Designing an antibody against a putative plasmid stabilisation protein

How do you grip a surface where oily side chains lie among charges of both signs? A binder has to cover the nonpolar patches while giving each charged group a partner or leaving it in water. That is the problem posed by the helices and strands of this target, a putative plasmid stabilisation system protein from Acetobacteraceae. Our binder is an antibody Fv with a heavy and a light chain. Every structure and binding effect described here is computed rather than measured.

The target sequence is: MELIYEPAALRDLKGLPKADAKRIMEALRLVVDRYPQRQSFVTEMQGAPGYWRLRKGDWRAIYRQTGTTIEVIRIGKRGEIYE

The starting design is: VH: EVQLVESGGGLVQPGGSLRLSCAASGFTFSSSEMNWVRQAPGKGLEWVGEITNPFDSYTTHYAESVKGRFTISRDDSKNSLYLQMNSLKTEDTAVYYCARIGFVYDPKKNGGLVFPPWGQGTTVTVSS VL: DIVMTQTPLSLSVTPGQPASISCKSSQSLDLDFWGSIVNWVLQKPGQSPQRLIYESSEHDSGVPDRFSGSGSGTDFTLKISRVEAEDVGVYYCMQFLELYTFGQGTKLEIK

Structure prediction before any mutation:
């Protein structure tokens, strides 16, 4: 299982407080490392098969899961990206 | 297998227009940010512009050299990327590539890097 | 815009000898928890640009990597430990943290 960040997600991380960025990256790493075990902090997005939302505090990440790949698309605050 | 195939290049006069296409396969096109990169004869690589994914509202950005003249679009149902080039200049003569950019992160390996796939390119010649 | 400056612009190497290509950015490319954010692209003679895959060899024993990348902040280096004929081409560094910028390219030739 491979973890890829799209450039927009990388730019989103740059704009976060450093501790929060680390927390989100660690949570995303956990999703990859424990696959196929579903983590309690992720939910598959309704109406978008294969797309997932990760929740950590006030922060959200949207990622797509396909085969052996998890692709992080966007990272933002609750209410700023799709919930 | 990941593939990007550009098409639509040709000979055009200054001030003319041309539309390039890129057909993608072998990866999730709809979640990927896509880019156009060009290479003038005997010159280095130059980034032309990007289009994001639906989660970023398909936002576009352009190099200053083409801003206002070039428009990037995509059709996710056809896995296709487009470059509309207007008001072409002789300095736009180049091979045009479409490319997907991504960054692999693996904290167990001290940062592995994966470059995005590149197409074979399509040639645009702007000449009278 | 972030400017990427490569040195040297041309490099001629005897087969089996090492090569080193430097890339400097006008702004830091660091993320505190990430390290360097620089891609390297190789364009072989007569071909399209293609990705250059390299790994840090922290944990791999007995398998020498010919390509290794290093650097942080504004200074980045691509090293080839033993140049082979297939390594000929133009090497570009690229940043994508703030839009996208390529270096001028370094042409590697076999002597």
């Amino acid at each position: 299982m491979e973890l890829i960040y799209e450039p927009a997600a990388l730019r989103d991380l740059k704009g976060l407080p450093k501790a929060d960025a680390k927390r989100i990256m660690e949570a995303l790493r956990l999703v990859v490392d424990r696959y196929p075990q579903r983590q309690s902090f992720v939910t598959e997005m309704q109406g978008a098969p294969g797309y997932w939302r990760l929740r950590k505090g006030d922060w959200r990440a949207i990622y797509r899961q396909t085969g052996t790949t998890i692709e992080v698309i966007r990272i933002g605050k609750r209410g700023e990206i799709y919930e | 297998e990941v593939q990007l195939v550009e098409s639509g290049g040709g000979l055009v006069q200054p001030g003319g227009s041309l539309r390039l296409s890129c057909a993608a396969s072998g990866f999730t096109f709809s979640s990927s940010e896509m880019n156009w990169v060009r290479q003038a004869p005997g010159k280095g690589l130059e980034w032309v512009g990007e289009i994001t994914n639906p989660f970023d509202s398909y936002t576009t950005h352009y190099a200053e050299s083409v801003k206002g003249r070039f428009t990037i679009s995509r059709d996710d149902s056809k896995n296709s990327l487009y470059l509309q080039m207007n008001s072409l200049k002789t300095e736009d003569t180049a091979v045009y590539y479409c490319a997907r950019i991504g960054f692999v992160y693996d904290p167990k390996k001290n940062g592995g890097l994966v470059f995005p796939p590149w197409g074979q390119g399509t040639t645009v010649t702007v000449s009278s | 815009d972030i400017v990427m400056t490569q040195t040297p612009l041309s490099l001629s190497v005897t087969p089996g000898q090492p090569a080193s290509i430097s890339c400097k950015s006008s702004q830091s490319l660091d993320l505190d928890f990430w390290g360097s954010i620089v891609n390297w692209v190789l364009q072989k003679p007569g071909q399209s640009p293609q990705r250059l895959i390299y790994e840090s060899s922290e944990h791999d024993s007995g398998v020498p990597d010919r390509f290794s990348g290093s650097g942080s902040g504004t200074d980045f280096t691509l090293k080839i430990s033993r140049v082979e004929a297939e390594d000929v081409g133009v090497y570009y560094c690229m940043q994508f943290l703030e839009l996208y910028t390529f270096g001028q390219g370094t042409k590697l030739e076999i002597k």

Numbering runs sequentially along each chain, without an antibody numbering scheme. Each candidate is made from the best design so far, the incumbent, and compared with it.

1. Is binding increased, decreased or unchanged by heavy F55M + light I37V? It is predicted to be greatly decreased. Heavy F55, in CDR-H2, nestles against target M45, Y51, I62 and I73, and its backbone hydrogen-bonds to target R74. Light I37, in CDR-L1, has no lasting contact with the target. The candidate cannot be placed reliably, so there are no new contacts to inspect. A flexible methionine may fill that hydrophobic patch less well than a flat ring, though the light mutation could also contribute. The starting design remains the incumbent.

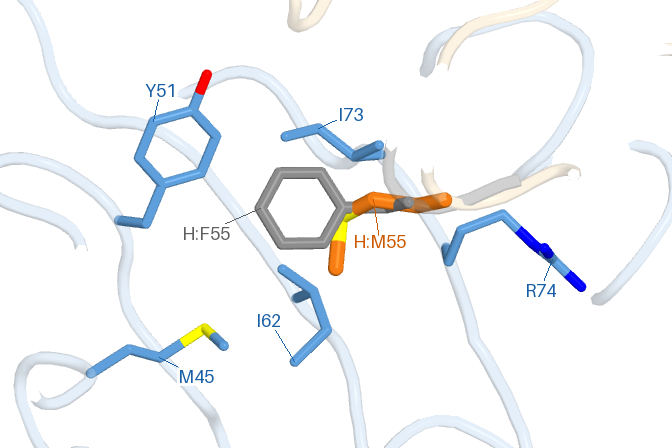
Heavy F55M is shown with target M45, Y51, I62, I73 and R74, with the old side chain gray, the new one orange and the target residues blue. The close-ups each come from a single predicted structure, whose polar contacts are dashed; some don't hold up in repeat predictions, and the text doesn't count them.

2. How would light D32A + W34F change engagement with the target? It weakens the predicted engagement. In CDR-L1, light D32 forms a salt bridge with target K18, whereas alanine only grazes target M25. Light W34 lies against target Y5, L10 and M25, and phenylalanine keeps these contacts and adds target L13. Some packing appears elsewhere, but heavy D106 loses its salt bridge to target R29. Lost charge pairing and a smaller ring are both plausible costs, and neither mutation is kept.

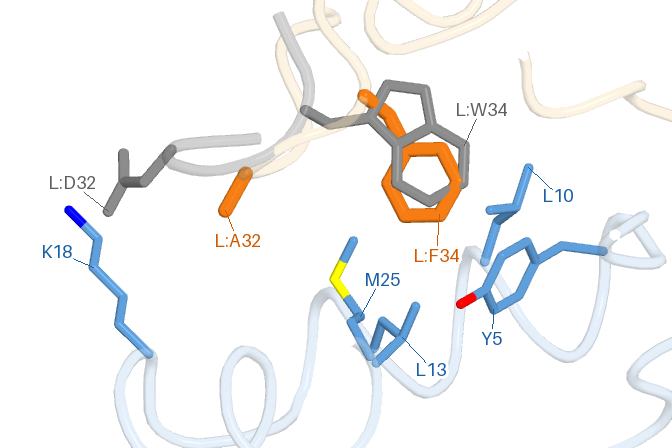
Light W34F and D32A are shown with target Y5, L10, L13, K18 and M25.

3. Does heavy E33L strengthen binding? Yes, predicted binding is much stronger. The CDR-H1 glutamate touches target P7 and A8, hydrogen-bonds to the backbone of A8 and pairs with target R11. Leucine retains only the P7 contact and a hydrogen bond from its own backbone to target E6. Elsewhere, heavy V104, heavy K108 and light F33 gain packing against target Y5, R29 and K22, respectively. Heavy E50 already pairs with target R11, so a second carboxylate may cost more to strip of water than its bonds repay, while leucine suits the nonpolar proline ring. This candidate becomes the incumbent.

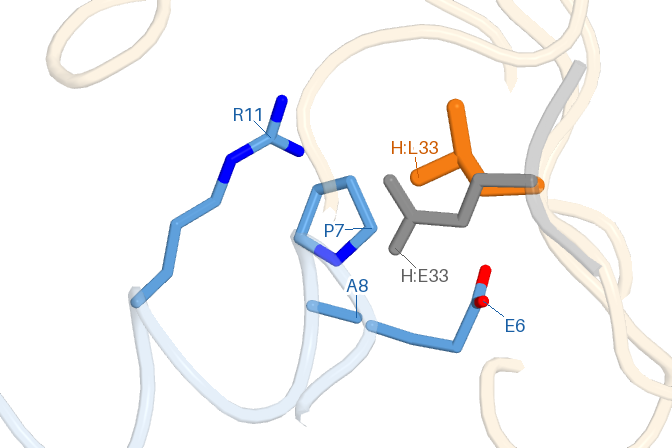
Heavy E33L is shown with target E6, P7, A8 and R11.

4. Does heavy K109E leave binding intact? No, it is predicted to impair binding severely. In the incumbent, this CDR-H3 lysine makes a main-chain hydrogen bond with target L3, rests against target L3 and R29, and forms a salt bridge with target D33. Glutamate loses all of this and merely brushes target M1. Repulsion from target D33 probably helps push this part of the loop away. The lysine stays.

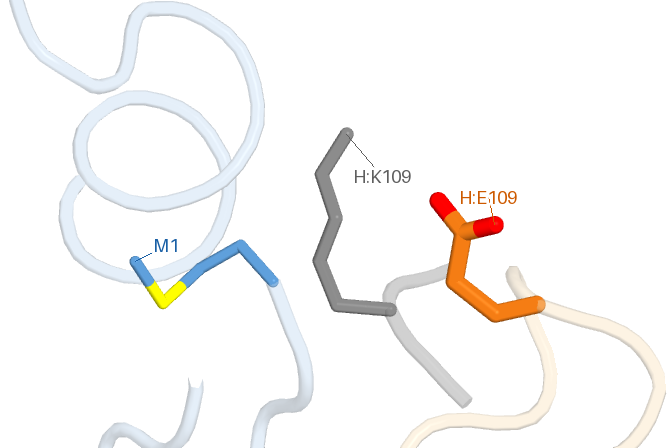
Heavy K109E is shown with target M1, with the old binder laid onto the new pose.

5. How does heavy N53H + F103L stack up against the incumbent? It comes out ahead on predicted binding. In CDR-H2, heavy N53 hardly reaches target I73, while histidine packs against target I73 and R74. In CDR-H3, leucine keeps the phenylalanine's contact with target I4 and adds target E6. Heavy S31 takes over from heavy S30 in hydrogen-bonding to target Y51 and also bonds to target R64, although heavy R100 now sits near that like charge. A closer fit at either position could explain the gain. Both mutations join heavy E33L in the new incumbent.

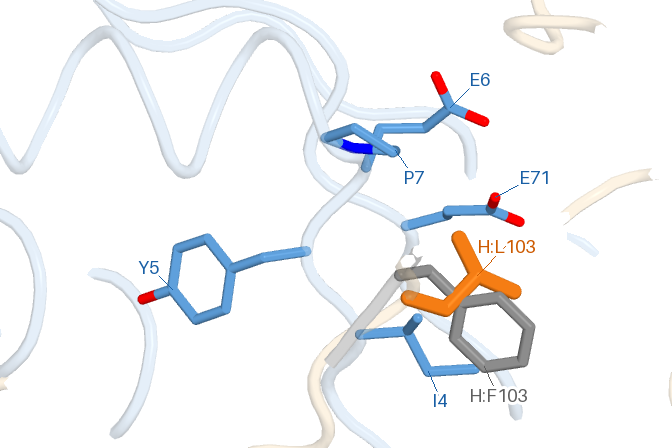
Heavy F103L is shown with target I4, Y5, E6, P7 and E71.

6. Would you class binding after heavy F55P as increased, decreased or unchanged? The prediction is a sharp decrease. The phenylalanine now touches target Y82 as well as M45, Y51, I62 and I73, and with proline no dependable binding arrangement emerges. Proline removes the aromatic ring and constrains the backbone. Together with candidate 1, this suggests that the patch needs the ring's size and shape. The incumbent stands.

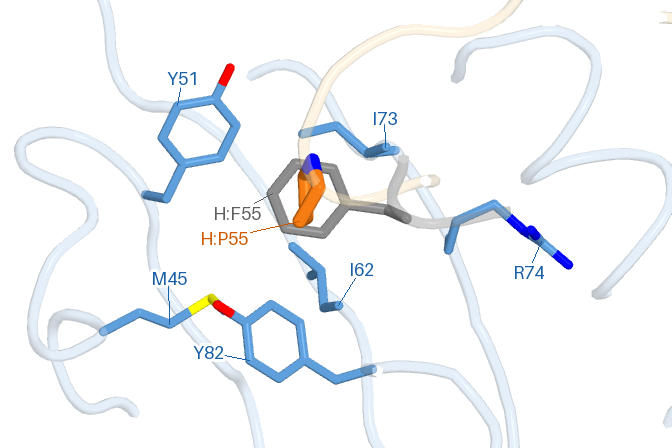
Heavy F55P is shown with target M45, Y51, I62, I73, R74 and Y82.

7. What would heavy G102V do to engagement with the target? It is expected to weaken it. This CDR-H3 glycine only skims target Y5 and P7. Valine packs against target I4, while neighbouring heavy L103 leaves I4 for target Y5 and L10, and heavy F55 loses target M45 and Y82. The branched side chain seems to win its contact by disturbing the surrounding fit, so glycine is retained.

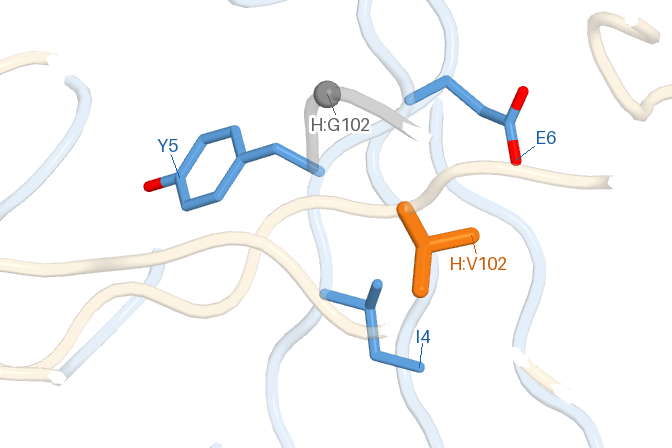
Heavy G102V is shown with target I4, Y5 and E6, with the old binder laid onto the new pose.

8. Does heavy D106N strengthen binding? No, computed binding stays about the same. The CDR-H3 aspartate lies against target L3, Y5 and R29 and forms a salt bridge with R29. Asparagine keeps only the packing and main-chain hydrogen bond with target L3, and heavy F55 loses touch with target M45. This salt bridge appears to add little, perhaps because water serves both charges nearly as well. The mutation is not adopted.

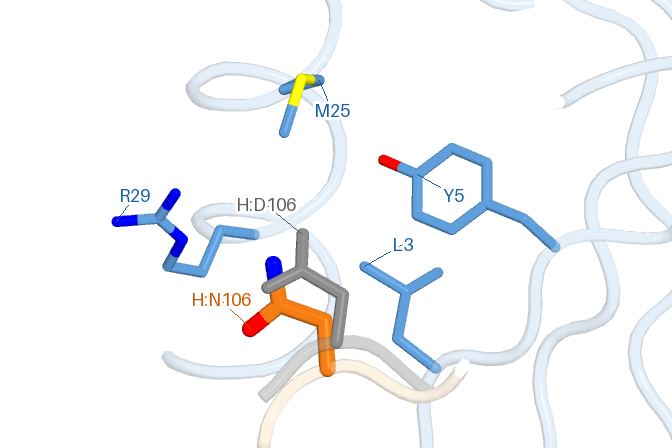
Heavy D106N is shown with target L3, Y5, M25 and R29.

9. Does heavy P107K leave binding intact? Yes, predicted binding is essentially untouched. The CDR-H3 proline scarcely meets target R29. Lysine packs against it, pairs with target D33 and makes a main-chain hydrogen bond with target L3. Light-chain packing shifts, and heavy F55 again loses target M45. The contacts look richer and do not explain the level result. The incumbent keeps its proline.

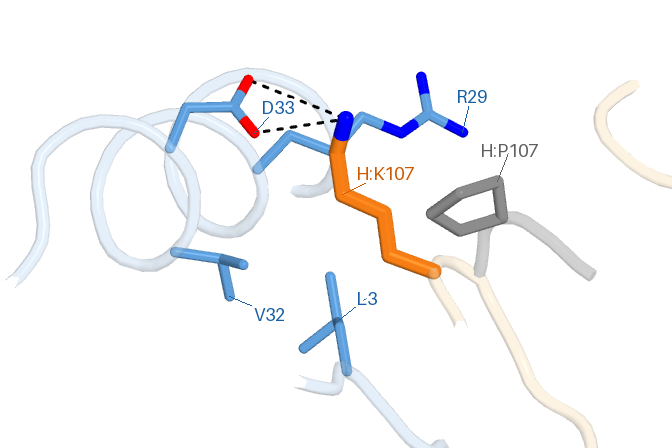
Heavy P107K is shown with target L3, R29, V32 and D33.

10. How does heavy D56N + light D32A compare with the incumbent? It falls far behind in predicted binding. Heavy D56, in CDR-H2, forms a salt bridge with target R74, and light D32 forms one with target K18. With both acids neutralised, the candidate finds no convincing position on the target. These pairs may anchor separate parts of the site, but their shares of the loss cannot be separated. Both aspartates stay.

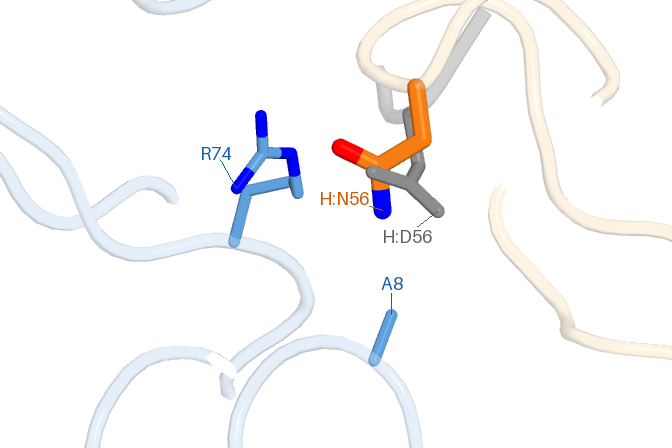
Heavy D56N is shown with target A8 and R74, with the candidate laid onto the earlier design's pose.

11. Does heavy F55P + light E98G leave binding increased, decreased or unchanged? Modelled binding is greatly decreased. The mutations remove both the ring that covers the hydrophobic patch and a CDR-L3 salt bridge to target K14, and the resulting complex is too uncertain to read. Heavy F55P alone already causes a large drop, so we learn little about light E98. Neither mutation is carried forward.

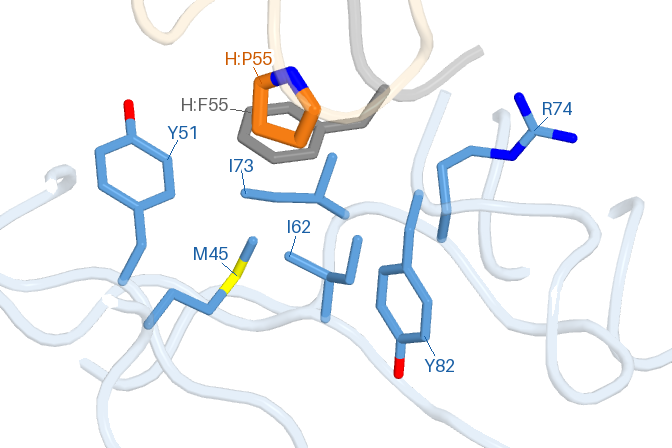
Heavy F55P is shown among target M45, Y51, I62, I73, R74 and Y82.

12. How would heavy G102V + light F33G change engagement? It weakens the predicted engagement greatly. Valine again takes target I4 from heavy L103, which also loses target E6. In CDR-L1, light F33 rests on target K22 and M25, while glycine makes no persistent contact. The drop is larger than with heavy G102V alone, suggesting that light F33 matters, through its packing on the helix or by keeping the loop less flexible. The incumbent is unchanged.

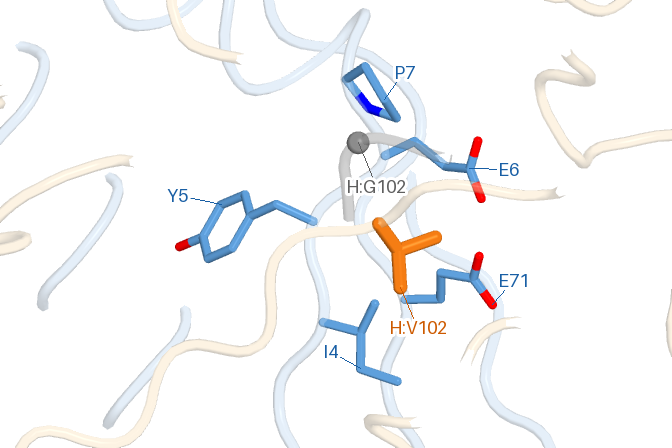
Heavy G102V is shown with target I4, Y5, E6, P7 and E71.

13. Does heavy D56N + P107I strengthen binding? No, predicted binding gets much weaker. Asparagine still touches target R74, but a hydrogen bond replaces the salt bridge. Isoleucine, like proline, only grazes target R29. Since heavy position 107 tolerates lysine and both candidates with heavy D56N fare badly, the lost charge is the likelier cause. Isoleucine is not tested alone, however, and could strain the loop. The candidate is set aside.

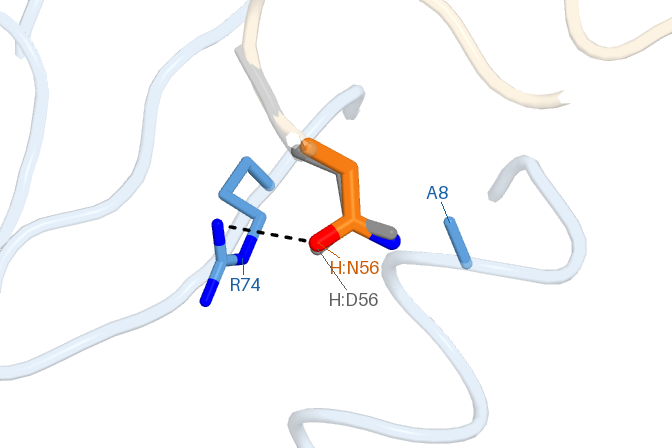
Heavy D56N is shown with target A8 and R74.

14. Does heavy L103H + light D32W leave binding intact? No, it is expected to impair binding badly. Histidine keeps the leucine's contacts with target I4 and E6, adds target P7 and hydrogen-bonds to E6. Tryptophan spreads over target K18, A21 and K22 but gives up the salt bridge to K18. The added contacts may fail to repay that loss or the cost of placing a polar ring beside target I4. Neither mutation is retained.

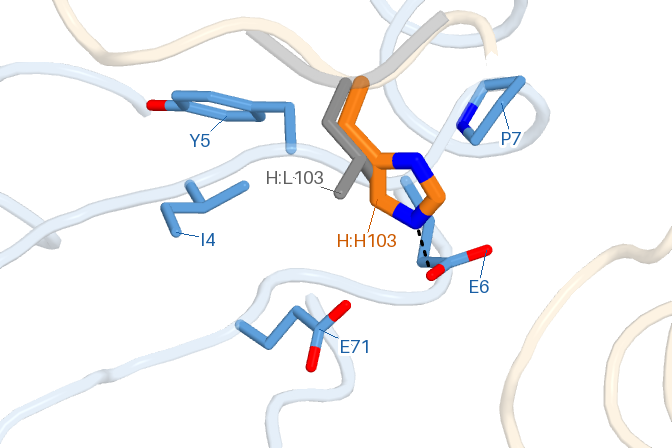
Heavy L103H is shown with target I4, Y5, E6, P7 and E71.

15. How does heavy S32G stack up against the incumbent? It is behind on predicted binding. This CDR-H1 serine only brushes target E6 and R64, and glycine brushes R64 alone. The larger changes lie elsewhere: heavy T28 leaves target R64, heavy L33 loses its backbone bond to target E6, and heavy E50 loses its salt bridge to target R11. New hydrogen bonds to target E2, E6 and R11 apparently do not compensate. Serine probably helps hold the loop in shape, and it stays.

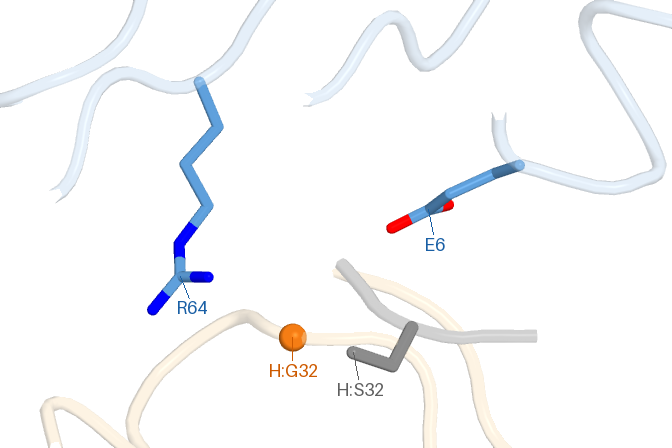
Heavy S32G is shown with target E6 and R64.

The best design overall is candidate 5, carrying heavy E33L + N53H + F103L. It is predicted to bind far better than the starting design, and its interface is modelled with confidence.

Its sequence is: VH: EVQLVESGGGLVQPGGSLRLSCAASGFTFSSSLMNWVRQAPGKGLEWVGEITHPFDSYTTHYAESVKGRFTISRDDSKNSLYLQMNSLKTEDTAVYYCARIGLVYDPKKNGGLVFPPWGQGTTVTVSS VL: DIVMTQTPLSLSVTPGQPASISCKSSQSLDLDFWGSIVNWVLQKPGQSPQRLIYESSEHDSGVPDRFSGSGSGTDFTLKISRVEAEDVGVYYCMQFLELYTFGQGTKLEIK

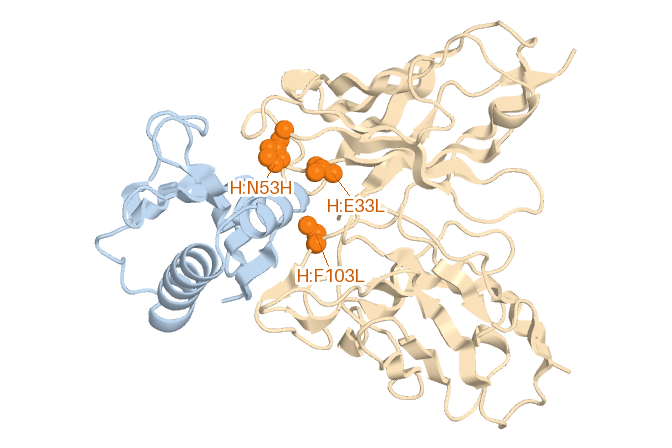
The whole final complex is shown with the target pale blue, the binder pale orange and the side chains of heavy E33L, N53H and F103L as orange spheres.

So what does this target want from a binder? The predictions favor phenylalanine at heavy 55, against target M45, Y51, I62, I73 and Y82, and nonpolar leucine over glutamate at heavy 33, beside target P7. They favor heavy H53 and L103 as a pair. Heavy V104 and D106 bond backbone to backbone with target Y5 and L3, while the aromatic light F33 and W34 cover the helical surface around target M25.

The predictions also favor acids at heavy 56 and light 32, facing target R74 and K18, though that evidence comes only from paired mutations. There is room for asparagine at heavy 106 or lysine at heavy 107. The changes they disfavor include an acid at heavy 109, a branched residue in place of glycine at heavy 102, glycine at heavy 32 or light 33, and loss of the ring at heavy 55.